# A nanobody against a bacterial peptidyl-prolyl isomerase

The starting design is a 122-residue nanobody set against a bacterial peptidyl-prolyl cis-trans isomerase.

Target sequence: MPREVADDDYIQLSDGLKYYDFEIGTGDPVKNGDLVTVHYHGWLTDNTLFDSSHLRNSPFSFQIGNGRVIEGWELGILGMRSGGQRQLAIPPDLAYGNRGQGRIPPNATPIFEVTLLSID

Starting nanobody: QVQLVESGGGVVQAGGSLRLSCAASGSTSNIHFMAWYRQAPGNVRRLVAAIFRASGLTNYEDSVRGRFTISRDNAENTVSLQMNSLKPEDTAIYYCNVREKGGSPFDIEESWGQGTQVTVSS

A model of the two together, with the target as the first chain:
């Protein structure tokens, strides 16, 4: 299950993305172009887990700004610091849209918890 | 599947300008990222500029920042690259790229154009 975050505690970014930091982390913040390594869980708003790097026992690495992940991740991971832990509530336009995908229904607002392991 | 049609390449003198255009057709509803890449002979294909469809956020290679401007028209599903103050170093094949949302944060499908040659002479 995602950790409980009161709606008033979220920081709202442009286009409706919301986030909350459980841990800020240390070092320089993530910038465009950085190669980052994360662990994550993804849930639907009914608490259904639909994805997890922890279940695969494999952290996920990607470069910020090159469209390799959903847009809500591109926006939501910027500014995190190594060791940081952040919850993202991602509106459909920044996630999987009005069509949905597989286990993700149309117009879903997925909840991710992301741990930034490193910036390389 | 998304199909991409590029236009606007050609030969231009240093200091000149060109505007590249790329129109996407087919199943375009899941496009979230539109970009231009370039490949000079003997080099790998590299990102030049990108724009996110929903937010309009842009990203530029350092060597083109301030000279090139990427823009999008979501109603027409087009992405354009205005290239000003062109240098011989900008000579390359320019490729349009789009990426589509998948079922997970990294399940991303991509489509490429055929490429359009840009040649900048001294």
């Amino acid at each position: 299950m995602p950790r409980e975050v009161a709606d008033d505690d979220y920081i709202q970014l442009s286009d409706g993305l919301k986030y909350y930091d459980f841990e800020i982390g240390t070092g320089d913040p993530v910038k465009n172009g950085d190669l980052v390594t994360v662990h994550y869980h993804g849930w639907l708003t009914d608490n259904t887990l639909f994805d997890s790097s922890h279940l695969r026992n494999s952290p996920f690495s990607f470069q910020i700004g090159n469209g390799r992940v959903i847009e809500g991740w591109e926006l939501g991971i910027l500014g995190m610091r190594s060791g940081g832990q952040r919850q993202l509530a991602i509106p459909p336009d920044l996630a999987y849209g009005n069509r949905g995908q597989g286990r993700i229904p149309p117009n879903a607002t997925p909840i991710f918890e992301v741990t930034l392991l490193s910036i390389d | 599947q998304v199909q991409l049609v590029e236009s606007g390449g050609g030969v231009v003198q240093a200091g000149g300008s060109l505007r590249l255009s790329c129109a996407a057709s087919g199943s375009t509803s899941n496009i979230h990222f539109m970009a231009w890449y370039r490949q000079a002979p003997g080099n790998v294909r590299r990102l030049v500029a990108a724009i996110f469809r929903a937010s309009g956020l842009t990203n530029y290679e350092d060597s083109v920042r301030g000279r090139f401007t990427i823009s999008r028209d979501n109603a027409e599903n087009t992405v354009s690259l205005q290239m000003n103050s062109l240098k011989p170093e900008d000579t390359a094949i320019y490729y349009c790229n789009v990426r589509e949302k998948g079922g997970s944060p990294f399940d991303i499908e991509e489509s490429w154009g055929q490429g359009t040659q840009v040649t900048v002479s001294s």

Residues are numbered sequentially along each chain, with no antibody numbering scheme. All structures and binding outcomes here are computed predictions, not measurements.

The binder's CDR3 places P105 and F106 in an aromatic patch formed by target Y40, F60, W73 and F112. In CDR1, H32 and F33 lie against the target loop around G67. In CDR2, F52 covers the same loop and the neighboring helix, while A54 and S55 hydrogen-bond to target E71. Each round changes the parent sequence, meaning the best design so far.

## Round 1: S to D at position 55, I to P at position 108

Consider S to D at position 55 with I to P at position 108. Predicted affinity falls below that of the parent sequence, and the model finds no reliable pose. Binder S55 had bonded to target E71, and I108 had rested on target R68 and V69. Aspartate may repel E71 and proline may distort CDR3, but their effects cannot be separated.

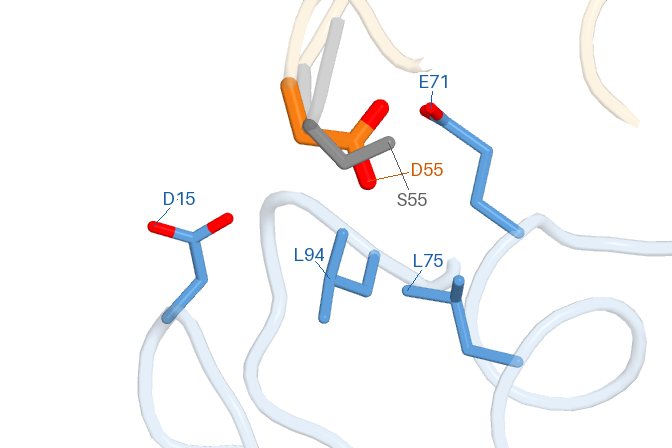
S to D at position 55 near target E71 and L75, with the old side chain gray, the new one orange and target residues blue. In every panel, a dashed line is a polar contact in that particular model; a bond that most other predictions lack is treated as absent in the text.

## Round 2: F to Y at position 33, R to G at position 99

The predicted effect of F to Y at position 33 with R to G at position 99 is detrimental, and the binder's placement becomes uncertain. Binder F33 had covered target N66 and G67, while binder R99 had bonded to the N66 backbone and touched G67 and R68. Both changes disturb the grip on one loop, so either could be responsible.

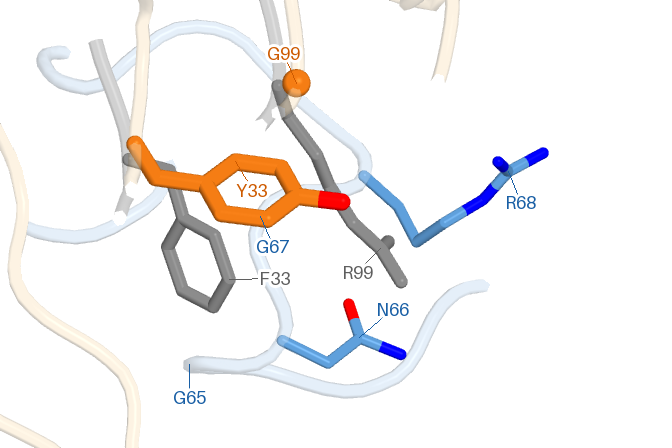
F to Y at position 33 and R to G at position 99, beside target N66, G67 and R68.

## Round 3: F to L at position 33

With F to L at position 33, predicted binding trails that of the parent sequence. No dependable pose emerges. Leucine keeps the hydrophobic character, so its shape may be the problem: a flat ring can lie on the exposed backbone of target G67 more closely than a branched chain can.

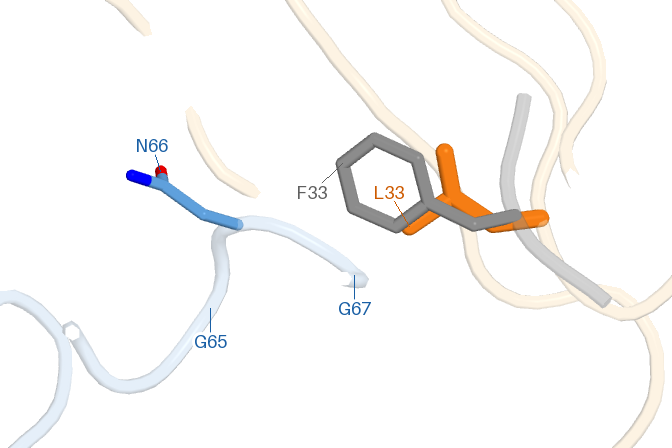
F to L at position 33, beside target G65, N66 and G67.

## Round 4: F to R at position 33

The variant with R in place of F at position 33 is predicted to bind less well than the parent sequence. Again the complex is unresolved. Arginine is flexible and charged, and target N66 and G67 offer no countercharge to make up for the lost ring.

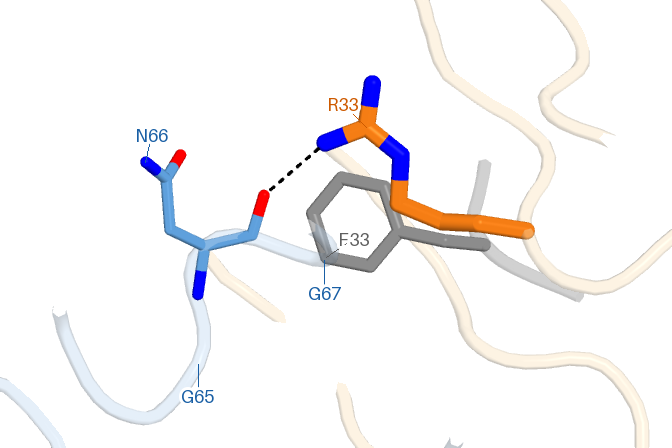
F to R at position 33, beside target G65, N66 and G67.

## Round 5: F to K at position 52

The model suggests that F to K at position 52 hinders recognition, and it cannot place the binder with confidence. Binder F52 had spanned target G65, G67, E71 and E74. The glutamates might seem to invite lysine, but broad packing across loop and helix appears to matter more than opposite charge.

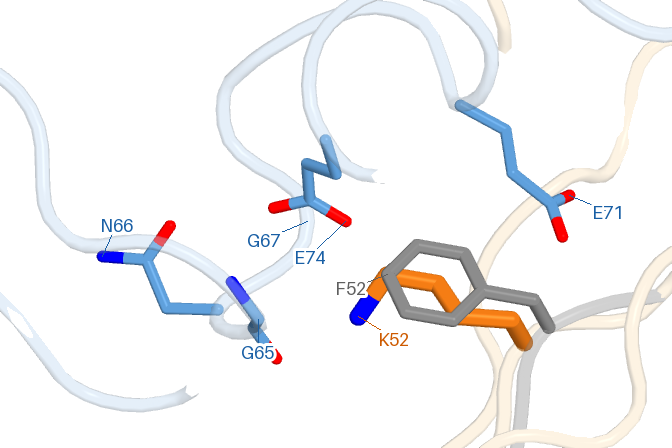
F to K at position 52, near target G65, G67, E71 and E74.

## Round 6: F to M at position 106

Consider F to M at position 106. Predicted affinity is about unchanged, and the parent sequence stays. Methionine keeps the contact with target F60 but gives up Y40. Elsewhere, binder S29 gains a hydrogen bond to target R99, and binder K101 loses one to the target D93 backbone. This position seems not to need a ring.

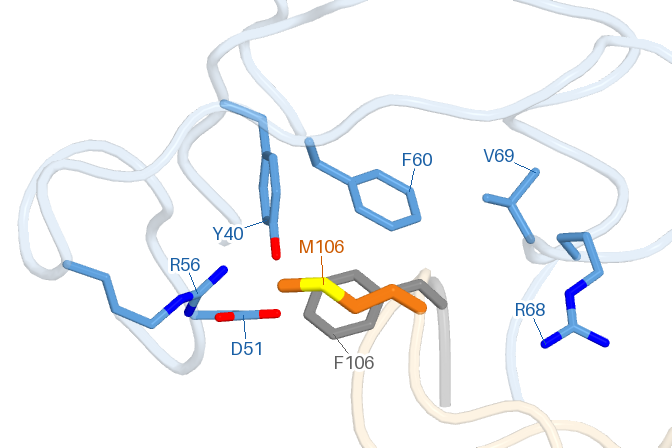
F to M at position 106, near target Y40 and F60.

## Round 7: R to K at position 99, K to R at position 101

The modelled effect of R to K at position 99 with K to R at position 101 is favorable, and this becomes the parent sequence. Binder K99 still touches target G67 but no longer sits near the positive charge of target R68. Binder R101 keeps the contact with target Y96. Backbone hydrogen bonds to target N66 and D93 both disappear in this model. Reduced repulsion could explain the gain, though neither change is tested alone.

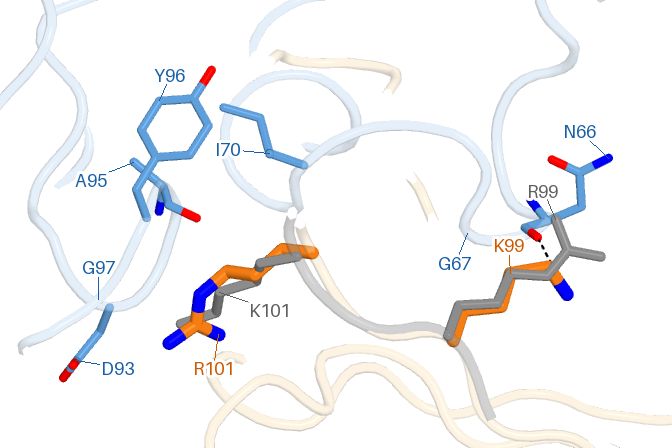
R to K at position 99 and K to R at position 101, near target N66, G67, D93 and Y96.

## Round 8: S to A at position 29, R to V at position 101

With S to A at position 29 and R to V at position 101, predicted binding resembles that of the parent sequence, which is retained. Binder A29 rests on target R99, which serine only grazed. Binder V101 meets target Y96 as arginine did, and binder A54 picks up target D93. A charge at binder position 101 looks dispensable here, unless the alanine masks a loss.

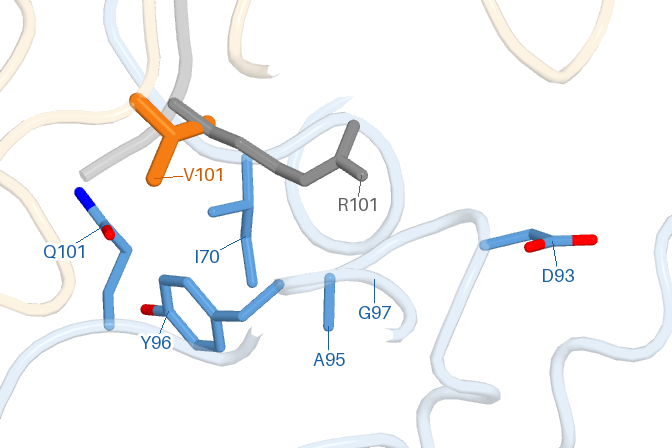
R to V at position 101, near target A95, Y96 and Q101.

## Round 9: F to H at position 106

The variant with F to H at position 106 is predicted to bind better, and it becomes the parent sequence. Histidine preserves the packing on target Y40 and F60 and adds a hydrogen bond to Y40. Binder H32 also gains contact with target I70, A54 with target D93, and the S104 backbone bonds to target Y96. The smaller, polar ring may let the loops settle more closely.

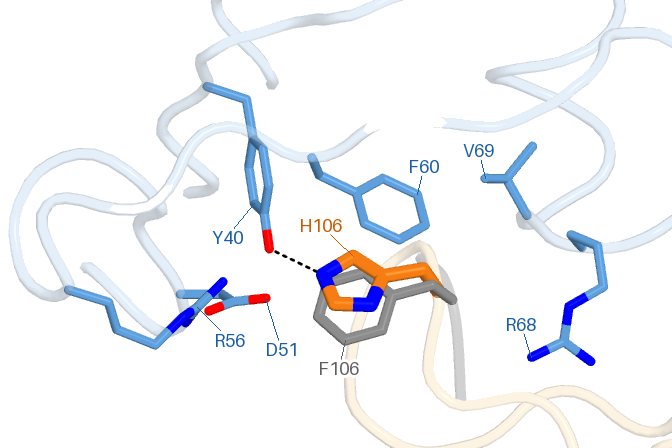
F to H at position 106, near target Y40 and F60.

## Round 10: N to T at position 30, F to I at position 52

The model suggests that N to T at position 30 with F to I at position 52 severely hinders recognition, leaving no trustworthy pose. Binder N30 had only brushed target Q101, whereas F52 had bridged the loop and helix. Given round 5, losing the ring is the likelier cause, although threonine may contribute.

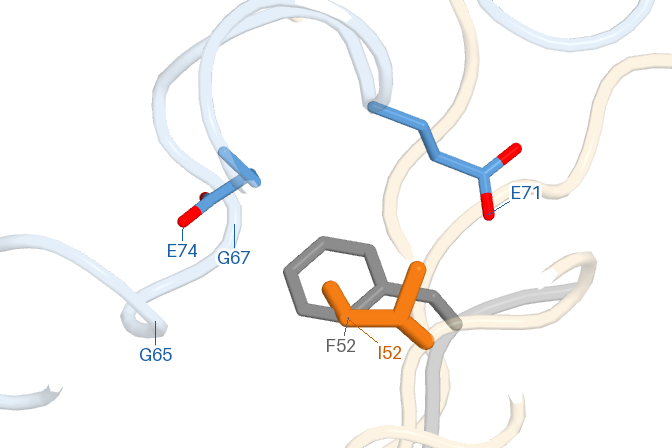
F to I at position 52, near target G65, G67, E71 and E74.

## Round 11: F to S at position 33, H to W at position 106

Consider F to S at position 33 with H to W at position 106. Predicted affinity drops sharply, and the binder has no settled position. Serine is too small to cover target N66 and G67, while tryptophan may crowd target Y40 and F60, where histidine fit. Since replacing binder F33 is costly by itself, this says little about tryptophan.

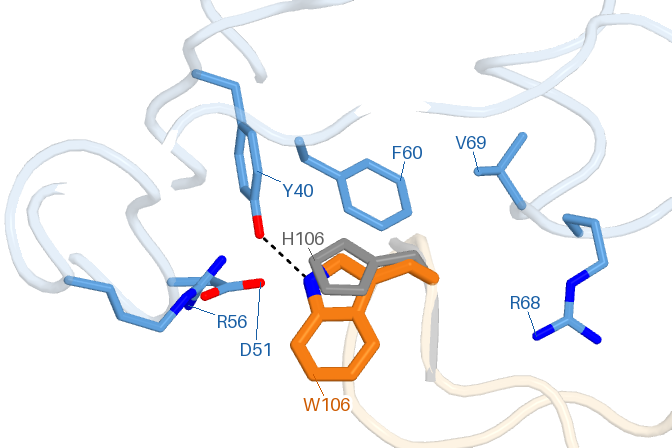
H to W at position 106, near target Y40 and F60.

## Round 12: H to V at position 106, I to V at position 108

The predicted effect of H to V at position 106 with I to V at position 108 is favorable, giving a new parent sequence. Binder V106 gives up the hydrogen bond to target Y40 but touches Y40, F60 and now W73, and its backbone bonds to target R68. V108 keeps isoleucine's contacts with target R68 and V69.

The gain comes although binder S29 loses a bond to target R99 and binder H32 loses packing on target G67 and I70. The two smaller side chains may seat CDR3 more snugly, and they share the credit.

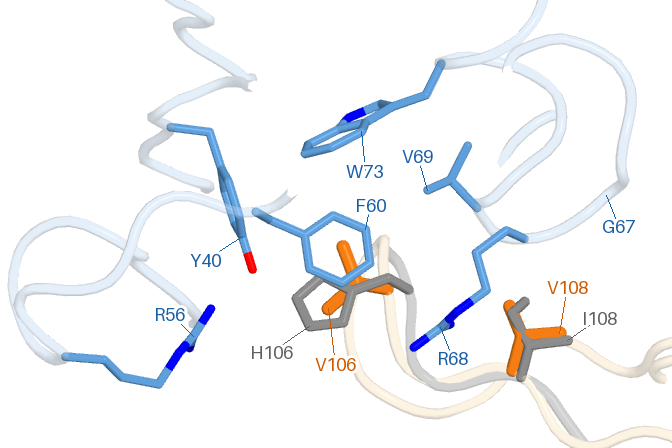
H to V at position 106 and I to V at position 108, near target Y40, F60, R68, V69 and W73.

## Round 13: N to G at position 30, S to G at position 55

With N to G at position 30 and S to G at position 55, predicted binding falls far behind the parent sequence. Binder position 30 loses the hydrogen bond it now makes to target Q101, and position 55 loses its bonds to target E71. Binder V108 also leaves target V69. A new salt bridge from binder R53 to target D93 does not compensate. The glycines probably remove anchors and loosen both loops.

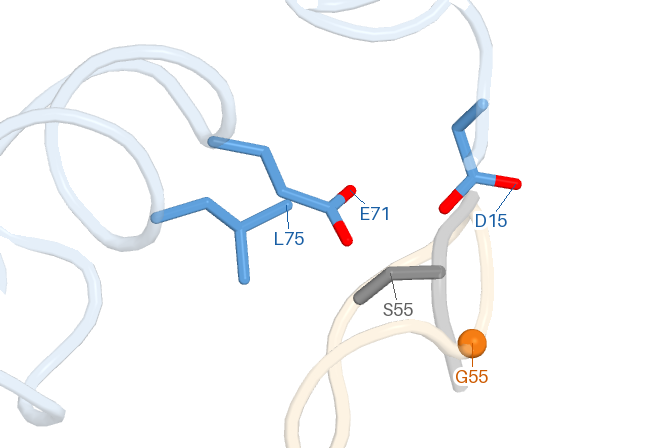
S to G at position 55, near target D15, E71 and L75.

## Round 14: S to W at position 29, S to I at position 104

The variant with S to W at position 29 and S to I at position 104 is predicted to bind less well than the parent sequence. Binder W29 makes fuller contact with target R99. I104 trades serine's contact with target D51 and backbone bond to Y96 for packing on target Y40, F60, V69 and W73.

Binder H32 and L57 gain packing too, but P105 loses target Y40, F52 loses G65, and N30 loses its bond to Q101. Binder K99 also approaches the like charge of target R68. Isoleucine may compete with P105 for the patch, though tryptophan's part is unknown.

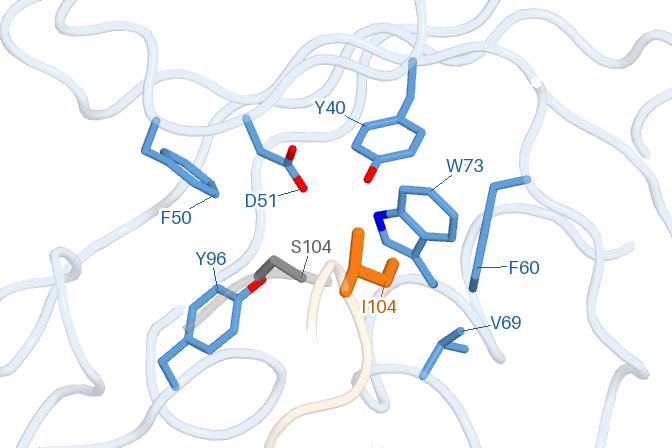
S to I at position 104, near target Y40, D51, F60, W73 and Y96.

## Round 15: F to V at position 33, G to M at position 102

The model suggests that F to V at position 33 with G to M at position 102 greatly hinders recognition. Binder V33 hardly reaches target G67, and M102 skims target Y96 and Q101 just as glycine did. Binder F52 loses target G65, V108 loses V69, and K99 loses a bond to the N66 backbone present in the current parent sequence. Binder S104 gains one to target D51. The pattern suggests that F33 supports its neighbors on this loop, although methionine may add to the loss.

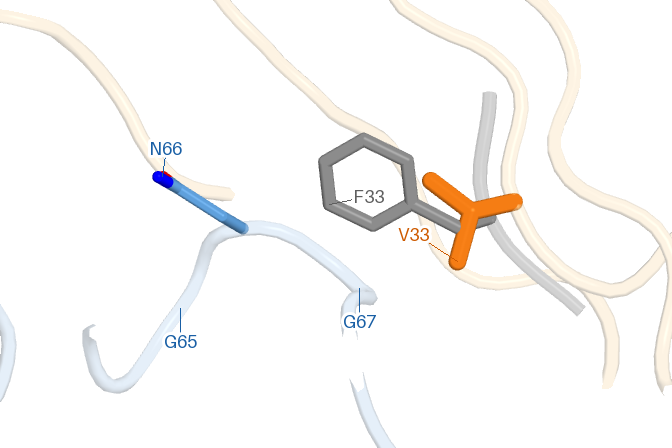
F to V at position 33, beside target G65, N66 and G67.

## Round 16: R to M at position 101

Consider R to M at position 101. Predicted affinity is lower than that of the parent sequence. Methionine still lies on target A95 and Y96, but the hydrogen bonds to the A95 backbone and target Q101 are gone, and binder V108 slips off target V69. Those bonds may account for the difference. Valine was tolerated in round 8, before they appeared, so arginine's value probably depends on how CDR3 sits.

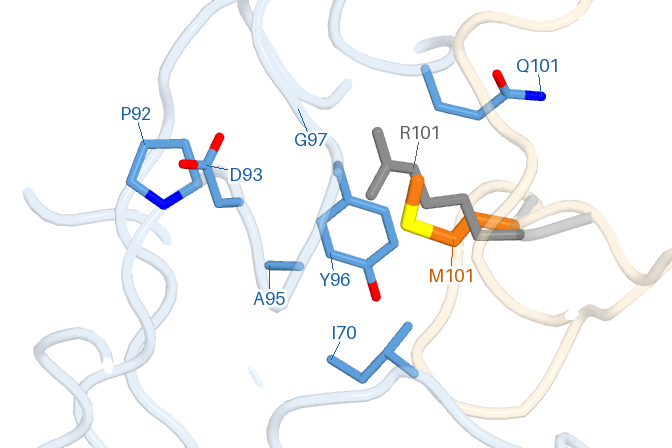
R to M at position 101, near target A95, Y96 and Q101.

## The best design

The design from round 12 is the best overall, with a confidently modelled interface and far better predicted binding than the start. It carries R to K at position 99, K to R at position 101, F to V at position 106 and I to V at position 108, all in CDR3.

Final nanobody: QVQLVESGGGVVQAGGSLRLSCAASGSTSNIHFMAWYRQAPGNVRRLVAAIFRASGLTNYEDSVRGRFTISRDNAENTVSLQMNSLKPEDTAIYYCNVKERGGSPVDVEESWGQGTQVTVSS

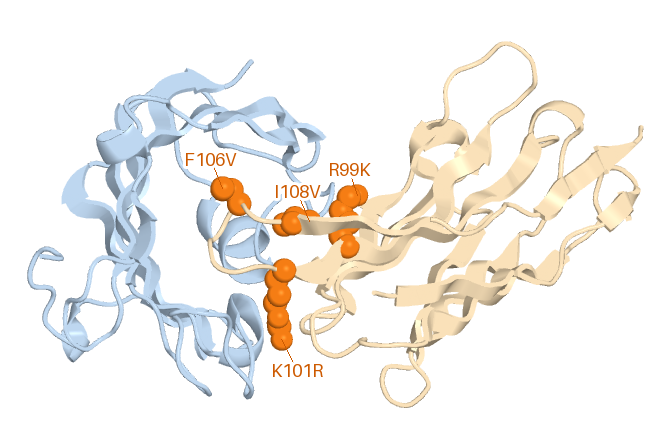
The whole final complex, with the target pale blue, the binder pale orange and side chains that differ from the start shown as orange spheres.

## What this target wants

The predictions favor phenylalanine at binder positions 33 and 52, covering the target's G65 to G67 loop and the adjoining helix. Every variant replacing either one fares worse, even with another hydrophobic residue. They also favor keeping binder S55 bonded to target E71 and N30 to target Q101, though that evidence comes from paired changes.

At the aromatic patch, the best model uses a small S104, a P105 that packs and pairs its backbone with target I70, and compact valines at 106 and 108. P105 is never varied, while position 106 accepts several kinds of side chain. Lysine at binder position 99 and arginine at 101 are favored together, reaching the backbones of target N66 and A95.

The predictions argue against losing either phenylalanine or putting methionine at binder position 101. More tentatively, they discourage acid beside target E71, glycine at the polar anchors, proline at 108 and extra bulk at 104, where new contacts appear to displace existing ones.